Reading a nucleotidyltransferase surface through one small binder

A tyrosine stood out on this surface: a flat ring that greasy side chains could cover, with a hydroxyl at its tip that could hydrogen-bond. It belonged to a nucleotidyltransferase family protein from Nitrososphaerota, and the sequence used may be one domain of it.

Target sequence: MTQALILAGGRGERLRPITDYVPKPLVPLDNIPLLEWQLRYLQQFDIYDVVICAGYKTELIQNFLNRGRYSQVNISVESEPLGTGGAIKNAANYIHDEFYVLNGDIITDIDINLIKHNHVASVPLRTQFGTLNIKGDSIVEFNEKQIIKDRWINAGIYHFGTDVLKDLPIKGDIERTLFPVWAQKGKLKVAKFPNAKWYSIDSFKDLHKCSSHVRDIITPKSPY

The tyrosine is Tyr21. Around it lay target residues Pro17, Ile18, Val22, Val27 and Pro28, mostly greasy, while further off Phe204, Lys205 and His208 formed a more mixed patch. The binder was an 83-residue helical minibinder.

Starting design: DDDEEILLIFKRFPSFFPVWKDMISSKKLKELVKDIMEKLKDISKEKIKDFFSREELEEMLDIAKFAGDEEIIEFIEEVIEEM

Backbone model:
């Protein structure tokens, strides 16, 4: 069975004062905790073997999992901030074979099955402004679209085997450690999703924007 | 801006309360409510009236009563009366 790790470390500073009392994974998005949306996303793909990487108010996360019928979901506890790379390495004892990694702040309709071994999911770069095509001092085109299809960002979903664990730092972000090294060696591939809906939840503005769309993005499986 | 970010907290916060009521202690939940509601007092009543419906303000009033913050209760009641 393919496993997934949800990277839920950090204190959610941009959601203070709420995150002084409640860890970011338990902040609701349209009446459902952010973490539960991600668990429902994974369930759409029959992924039930999940490990939550967390270090802040983990007792509250565990209580949520027990009450929400997610008692089989494990928490890999970080006793200090380890970064995204360190968090995965710290969870090594839970990992059996191939696994996905999901950043704990994303909401998306990306089909996770299309993310192959050693691939990083990617979506187009979105700008808040239209762009210009220029030639010398001349403007040759005004582009009103906020999506730049030829520029790709890290969508926060990865697919790895256990061989990644050797190259991960004990402490540090995967984006600043392993990813640049593997990219230089040609070991890191991209899965492109030009039409995916994708949100990164960092602020109350993000919560507000995503709340009106999340039920169109993540369709929970019918209990029947 | 700073006022909009604070107002967005309160736009979402009533929906957070039922989710958290079973997860954190009543004491901590009251502390959370008091900390968040204190920020509302720094925003002009005109901005609050423009941003929220009466129904939304009445929900916020119920939450303020749960926390027992008399100063915030009076503030919200004054805003509702001016609508």

Its first helix ran from the Phe204 patch past Ile18 and Pro28, and its second helix covered Tyr21 and Pro17. Nothing here was measured: the structures were computed, and every effect on binding came from a prediction model's scoring of the interface. The starting design was the first working design.

The first mutant combined p.Lys11Gln, p.Trp20Tyr and p.Ile24Met. In helix 1, binder Lys11 only grazed target His208, while Trp20 covered Ile18, Val22, Val27 and Pro28 and hydrogen-bonded to the backbone of Leu26. Ile24, in the loop after that helix, rested on Leu60. The mutant ranked worse, by the model, and the working design stayed. Tyr20 lost Val27 and the bond to Leu26, and Met24 only skimmed Tyr21 and Val22. Tyrosine's smaller ring may have covered less, though the swaps were not separated.

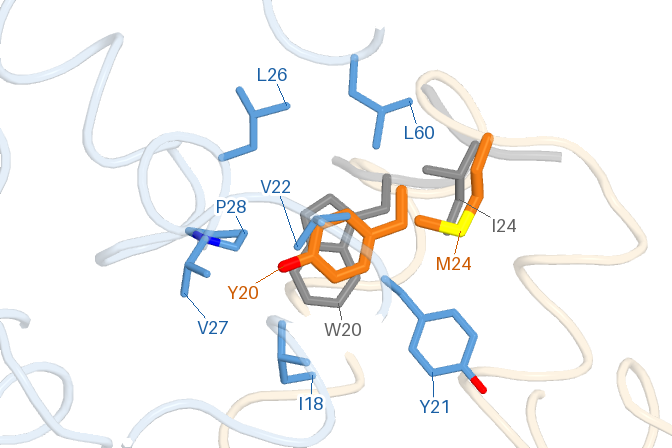
Close-up of p.Trp20Tyr and p.Ile24Met, old side chains gray, new ones orange and target residues blue, including Ile18, Leu26, Val27 and Leu60. Only one of the repeated predictions is pictured each time, with dashes for its possible hydrogen bonds; the text counts only contacts that most of the models share.

The second mutant carried p.Arg12Leu, p.Phe16Leu and p.Asp22Glu, all in helix 1. Arg12 lay on target His208 and hydrogen-bonded to Ser211, Phe16 covered Ile18, Val27 and Pro28, and Asp22 lightly met Arg67. Together the swaps were predicted to weaken binding, and none was kept. Leu12 moved onto Phe204, Leu207 and His208, Leu16 held only Pro28, and Glu22 made a backbone hydrogen bond to Arg67. Leucine's side chain cannot hydrogen-bond, which probably explains the lost Ser211 contact, but not which swap cost most.

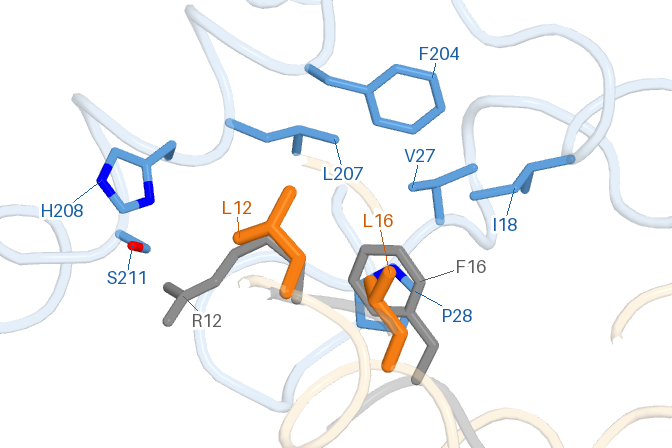
Close-up of p.Phe16Leu and p.Arg12Leu, with target residues including Ile18, Pro28, His208 and Ser211.

Next came p.Leu8Lys alone. Leu8, in helix 1, sat against target Lys205 and His208. This mutant was far less likely to bind, by the model, and Leu8 stayed. Lys8 held no lasting contact with the target, and contacts from Trp20, Glu31 and Leu32 thinned too. The likely reason is charge: a positive side chain replaced a greasy one beside the target's own positive Lys205.

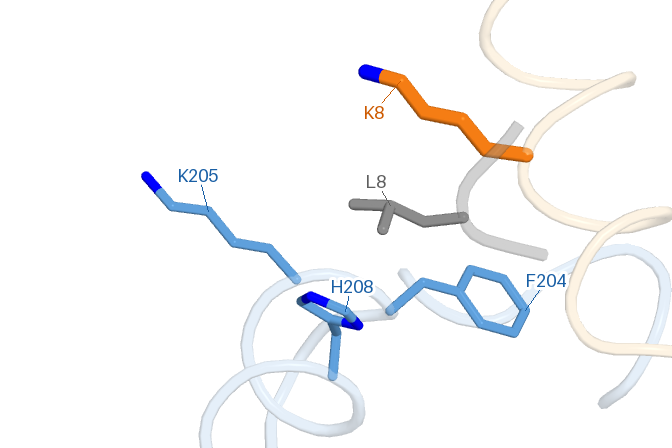
Close-up of p.Leu8Lys, with target residues Phe204, Lys205 and His208.

The fourth mutant tested p.Ile36Val in helix 2, where Ile36 leaned on target Ile18. It ranked better, by the model, and became the working design. Val36 merely brushed Pro17 and Ile18, and neighboring Leu32 lost its hold on Ile18. The contacts therefore do not explain the predicted gain; all that can be said is that a slightly smaller greasy side chain suited the position.

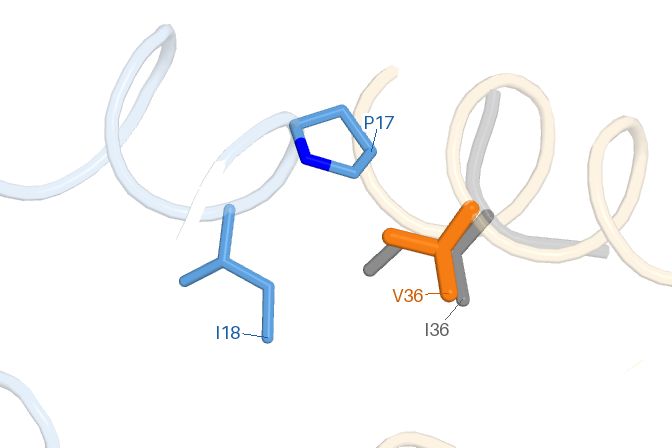
Close-up of p.Ile36Val, with target residues Pro17 and Ile18.

Also in helix 2, p.Glu31Asp changed a residue lying against target Tyr21. The model ranked this mutant level with the working design, so Glu31 was retained. Asp31 still covered Tyr21 and added a hydrogen bond from its own backbone. Both side chains are acidic and differ only in length, which may be why little changed.

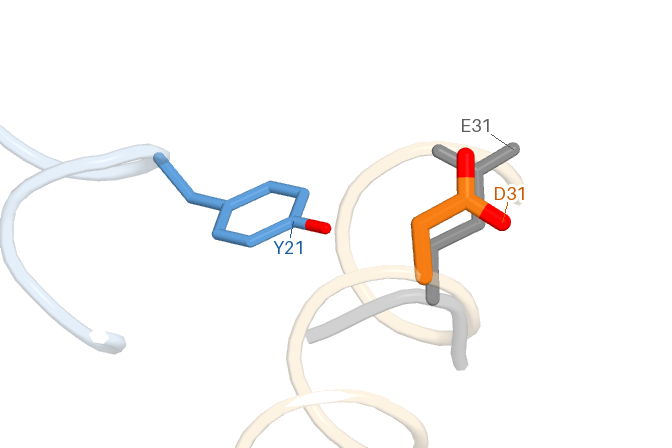
Close-up of p.Glu31Asp, with target residue Tyr21.

Back in helix 1, p.Phe13Ile replaced a ring that pressed on target Ile18. The mutant was predicted to weaken binding, and Phe13 remained. Ile13 no longer held any stable contact with the target. Isoleucine is smaller than phenylalanine, so it probably could not fill the same space.

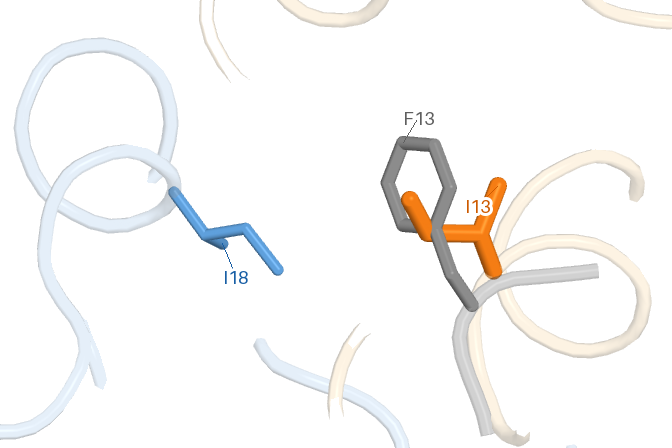
Close-up of p.Phe13Ile, with target residue Ile18.

The seventh mutant joined p.Glu5Asp, p.Phe16Met and p.Leu32Val. In helix 1, Glu5 lightly met target residues Arg14, Ser203, Phe204 and Lys205, and Phe16 lay on Ile18, Val27, Pro28 and Leu207; in helix 2, Leu32 covered Tyr21. It ranked far worse, by the model, and was dropped. The new side chains were not placed reliably enough to read their contacts. All three were shorter or slimmer than the originals, a possible reason, but blame cannot be assigned among them.

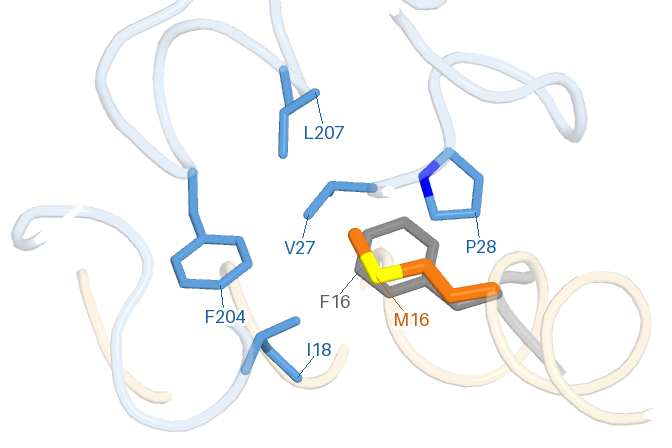
Close-up of p.Phe16Met, with target residues Ile18, Val27, Pro28, Phe204 and Leu207.

Position 32 was then changed alone, with p.Leu32Ile, where the leucine rested on target Tyr21. The mutant was less likely to bind, by the model, and leucine stayed. Ile32 still reached Tyr21, but binder Ile24 lost Leu60 and Glu31 lost its packing against Tyr21. Because the two side chains are equal in size, the difference probably lay in shape, as isoleucine branches closer to the backbone.

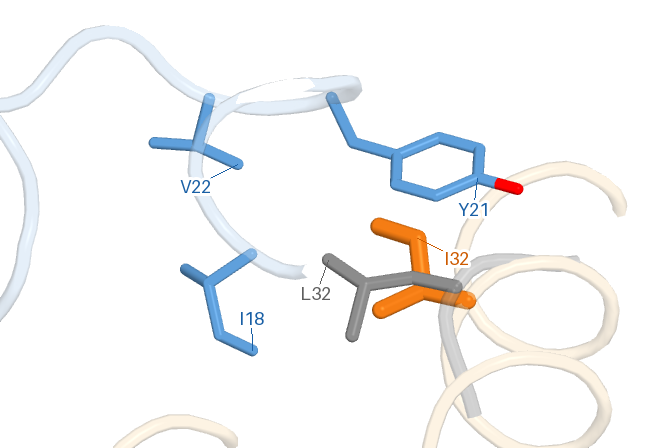
Close-up of p.Leu32Ile, with target residues Ile18, Tyr21 and Val22.

The ninth mutant brought p.Glu5Leu, p.Leu8Gln and p.Leu32Met. Glu5 touched Arg14, Ser203, Phe204 and Lys205 of the target lightly, Leu8 sat on Lys205 and His208, and Leu32 lay over Tyr21. Binding was predicted to weaken, and the swaps were left behind. Met32 actually reached both Ile18 and Tyr21, but Leu5 and Gln8 kept only faint touches, to Phe204 and His208 respectively. Losing an acid near Lys205 and a greasy side chain beside it may have outweighed the gain, though the three were not tested apart.

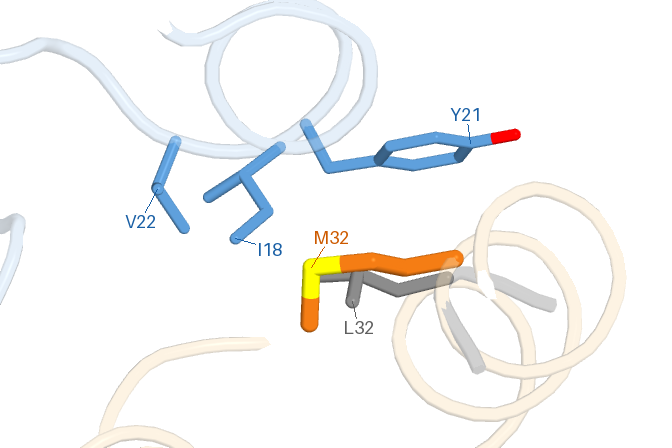
Close-up of p.Leu32Met, with target residues Ile18, Tyr21 and Val22.

In helix 2, p.Asp35Phe removed an acid that both lay against target Tyr21 and hydrogen-bonded to it. This mutant ranked far worse, by the model, and Asp35 was kept. Phe35 settled on Pro17 instead, and binder Lys39 lost its own place there. Phenylalanine's side chain cannot hydrogen-bond, so the lost link to Tyr21 is the likely cost.

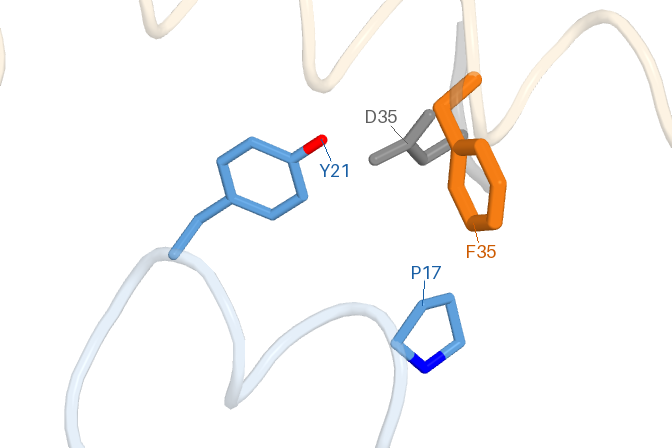
Close-up of p.Asp35Phe, with target residues Pro17 and Tyr21.

The swap p.Met23Phe came near the end of helix 1, where Met23 lay against target Leu26 and Phe64. The model saw no real difference in binding, and methionine stayed in the working design. Phe23 kept both partners and added Asn63, while Ile24 lost Leu60. Both side chains are large and greasy, which would fit the even result.

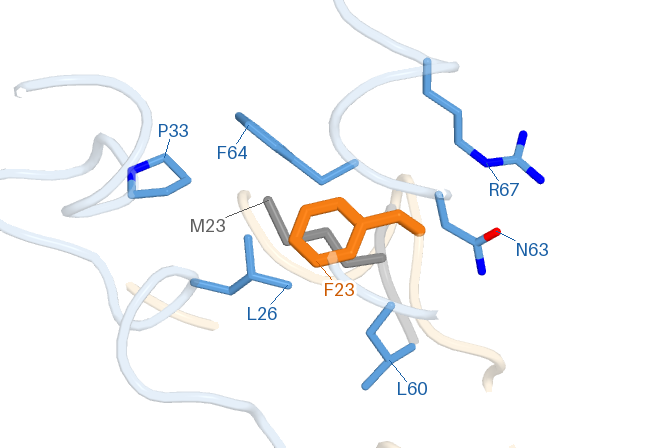
Close-up of p.Met23Phe, with target residues including Leu26, Leu60, Asn63 and Phe64.

Next, p.Phe16Tyr altered the helix 1 ring that covered target Ile18, Val27, Pro28 and Leu207. Predicted binding was essentially unchanged, and Phe16 was retained. Tyr16 held Ile18 and Pro28 but let go of Val27 and Leu207. The shared aromatic ring may have preserved enough of the contact.

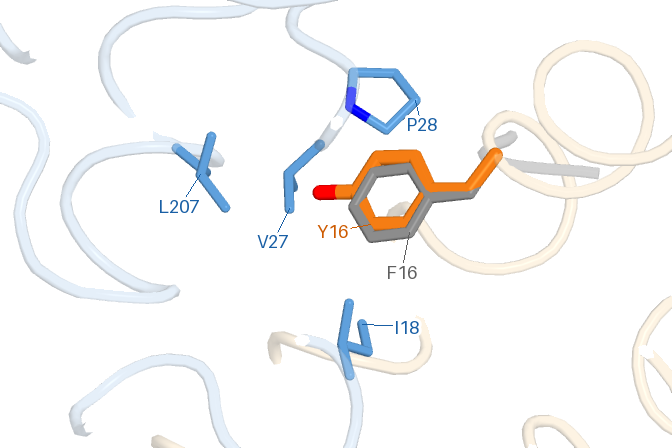
Close-up of p.Phe16Tyr, with target residues Ile18, Val27, Pro28 and Leu207.

Position 36 returned with p.Val36Tyr, replacing the valine that just grazed target Pro17 and Ile18. The mutant was predicted to weaken binding greatly, and Val36 stayed. Tyr36 lay firmly on Pro17 and Phe204, so it gained contact and still fared badly. Its much larger side chain was probably too bulky for this place.

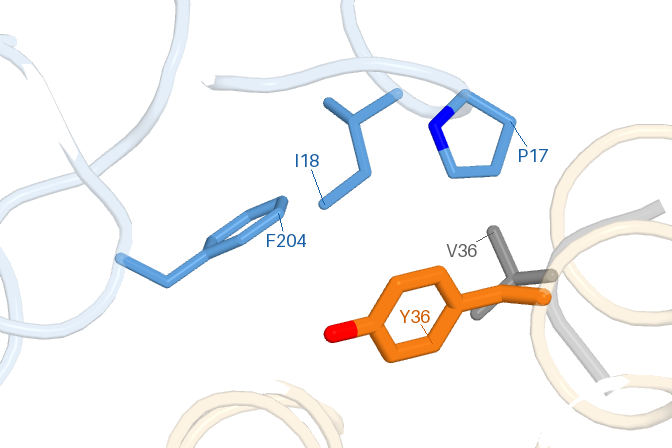
Close-up of p.Val36Tyr, with target residues Pro17, Ile18 and Phe204.

The fourteenth mutant carried p.Ile9Met in helix 1, where Ile9 rested on target Phe204. It was predicted to strengthen binding, and Met9 joined the working design. Met9 touched both Ile18 and Phe204, while nearby Glu5 hydrogen-bonded to Ser203 and to the backbone of Lys205. Methionine is longer and more flexible than isoleucine, which probably let it reach both residues.

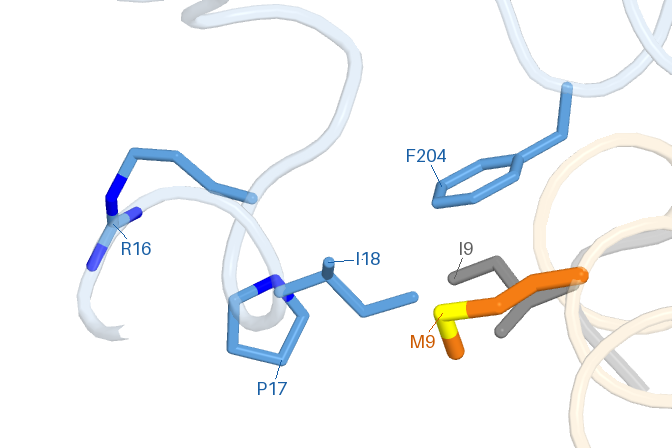
Close-up of p.Ile9Met, with target residues Arg16, Pro17, Ile18 and Phe204.

Then p.Asp1Met, p.Arg12His and p.Phe16Gln went in together. Asp1, in the leading loop, held nothing on the target; in helix 1, Arg12 only skimmed His208 and Ser211, and Phe16 covered Ile18, Val27 and Pro28. The mutant ranked better, by the model, and all three swaps were carried forward. Met1 lay on Phe204, His12 stacked up contact and a hydrogen bond with His208, and Gln16 touched Pro28 and bonded to its backbone. Binder Ser15 also hydrogen-bonded to Asn31. New greasy and polar contacts plausibly helped, but no single swap can take the credit.

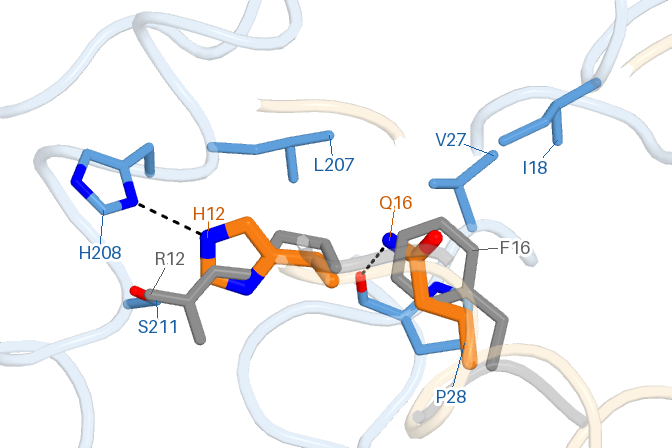
Close-up of p.Phe16Gln and p.Arg12His, with target residues including Ile18, Pro28, His208 and Ser211.

The sixteenth mutant made p.Ile24Leu in the loop after helix 1, where Ile24 lay on target Val22 and Leu60. It ranked about the same, by the model, and isoleucine remained. Leu24 kept Val22 but lost Leu60. Elsewhere, Leu32 regained Ile18, while Gln16 and Trp20 lost their bonds to the backbones of Pro28 and Leu26. Such mixed changes, between two greasy side chains of equal size, fit a level result.

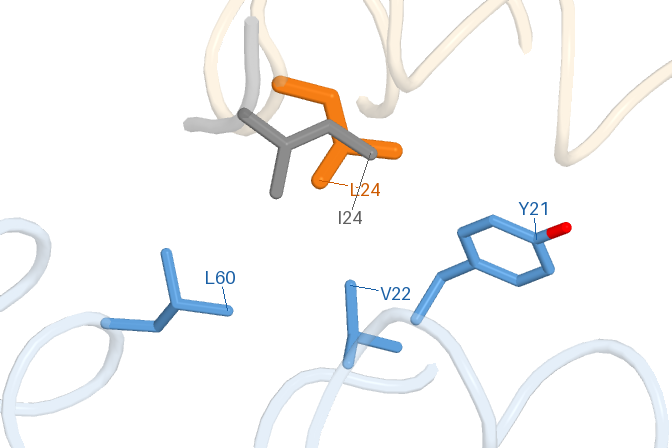
Close-up of p.Ile24Leu, with target residues Tyr21, Val22 and Leu60.

The overall best was therefore the working design from the fifteenth mutant, carrying p.Asp1Met, p.Ile9Met, p.Arg12His, p.Phe16Gln and p.Ile36Val. It was predicted to bind far better than the starting design, with its interface confidently placed. Whether it truly binds is unknown.

Final design: MDDEEILLMFKHFPSQFPVWKDMISSKKLKELVKDVMEKLKDISKEKIKDFFSREELEEMLDIAKFAGDEEIIEFIEEVIEEM

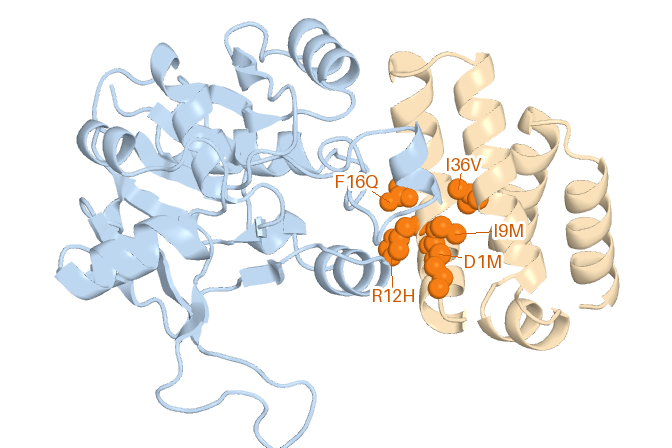
The whole final complex, target pale blue and binder pale orange, with side chains that differ from the start shown as orange spheres.

What, then, did this target want from a binder? Around Tyr21, the predictions favored leucine at position 32 and an acid at 35; at 31, either acid served. Position 36 favored a small greasy side chain and disfavored a bulky aromatic one. Along helix 1, they favored phenylalanine at 13 and a long, flexible methionine at 9, reaching Ile18 and Phe204. Beside Lys205, position 8 called for a greasy side chain, and lysine there was the clearest thing to avoid. Glu5 and Trp20 are worth keeping, more tentatively, since their replacements were only tried in company. Position 16 accepted either aromatic ring, and glutamine did well alongside Met1 and His12, whose separate worth remains open. Positions 23 and 24 tolerated a change of greasy side chain when altered alone. More contact did not always mean a better prediction: the kind of side chain mattered as much as its reach.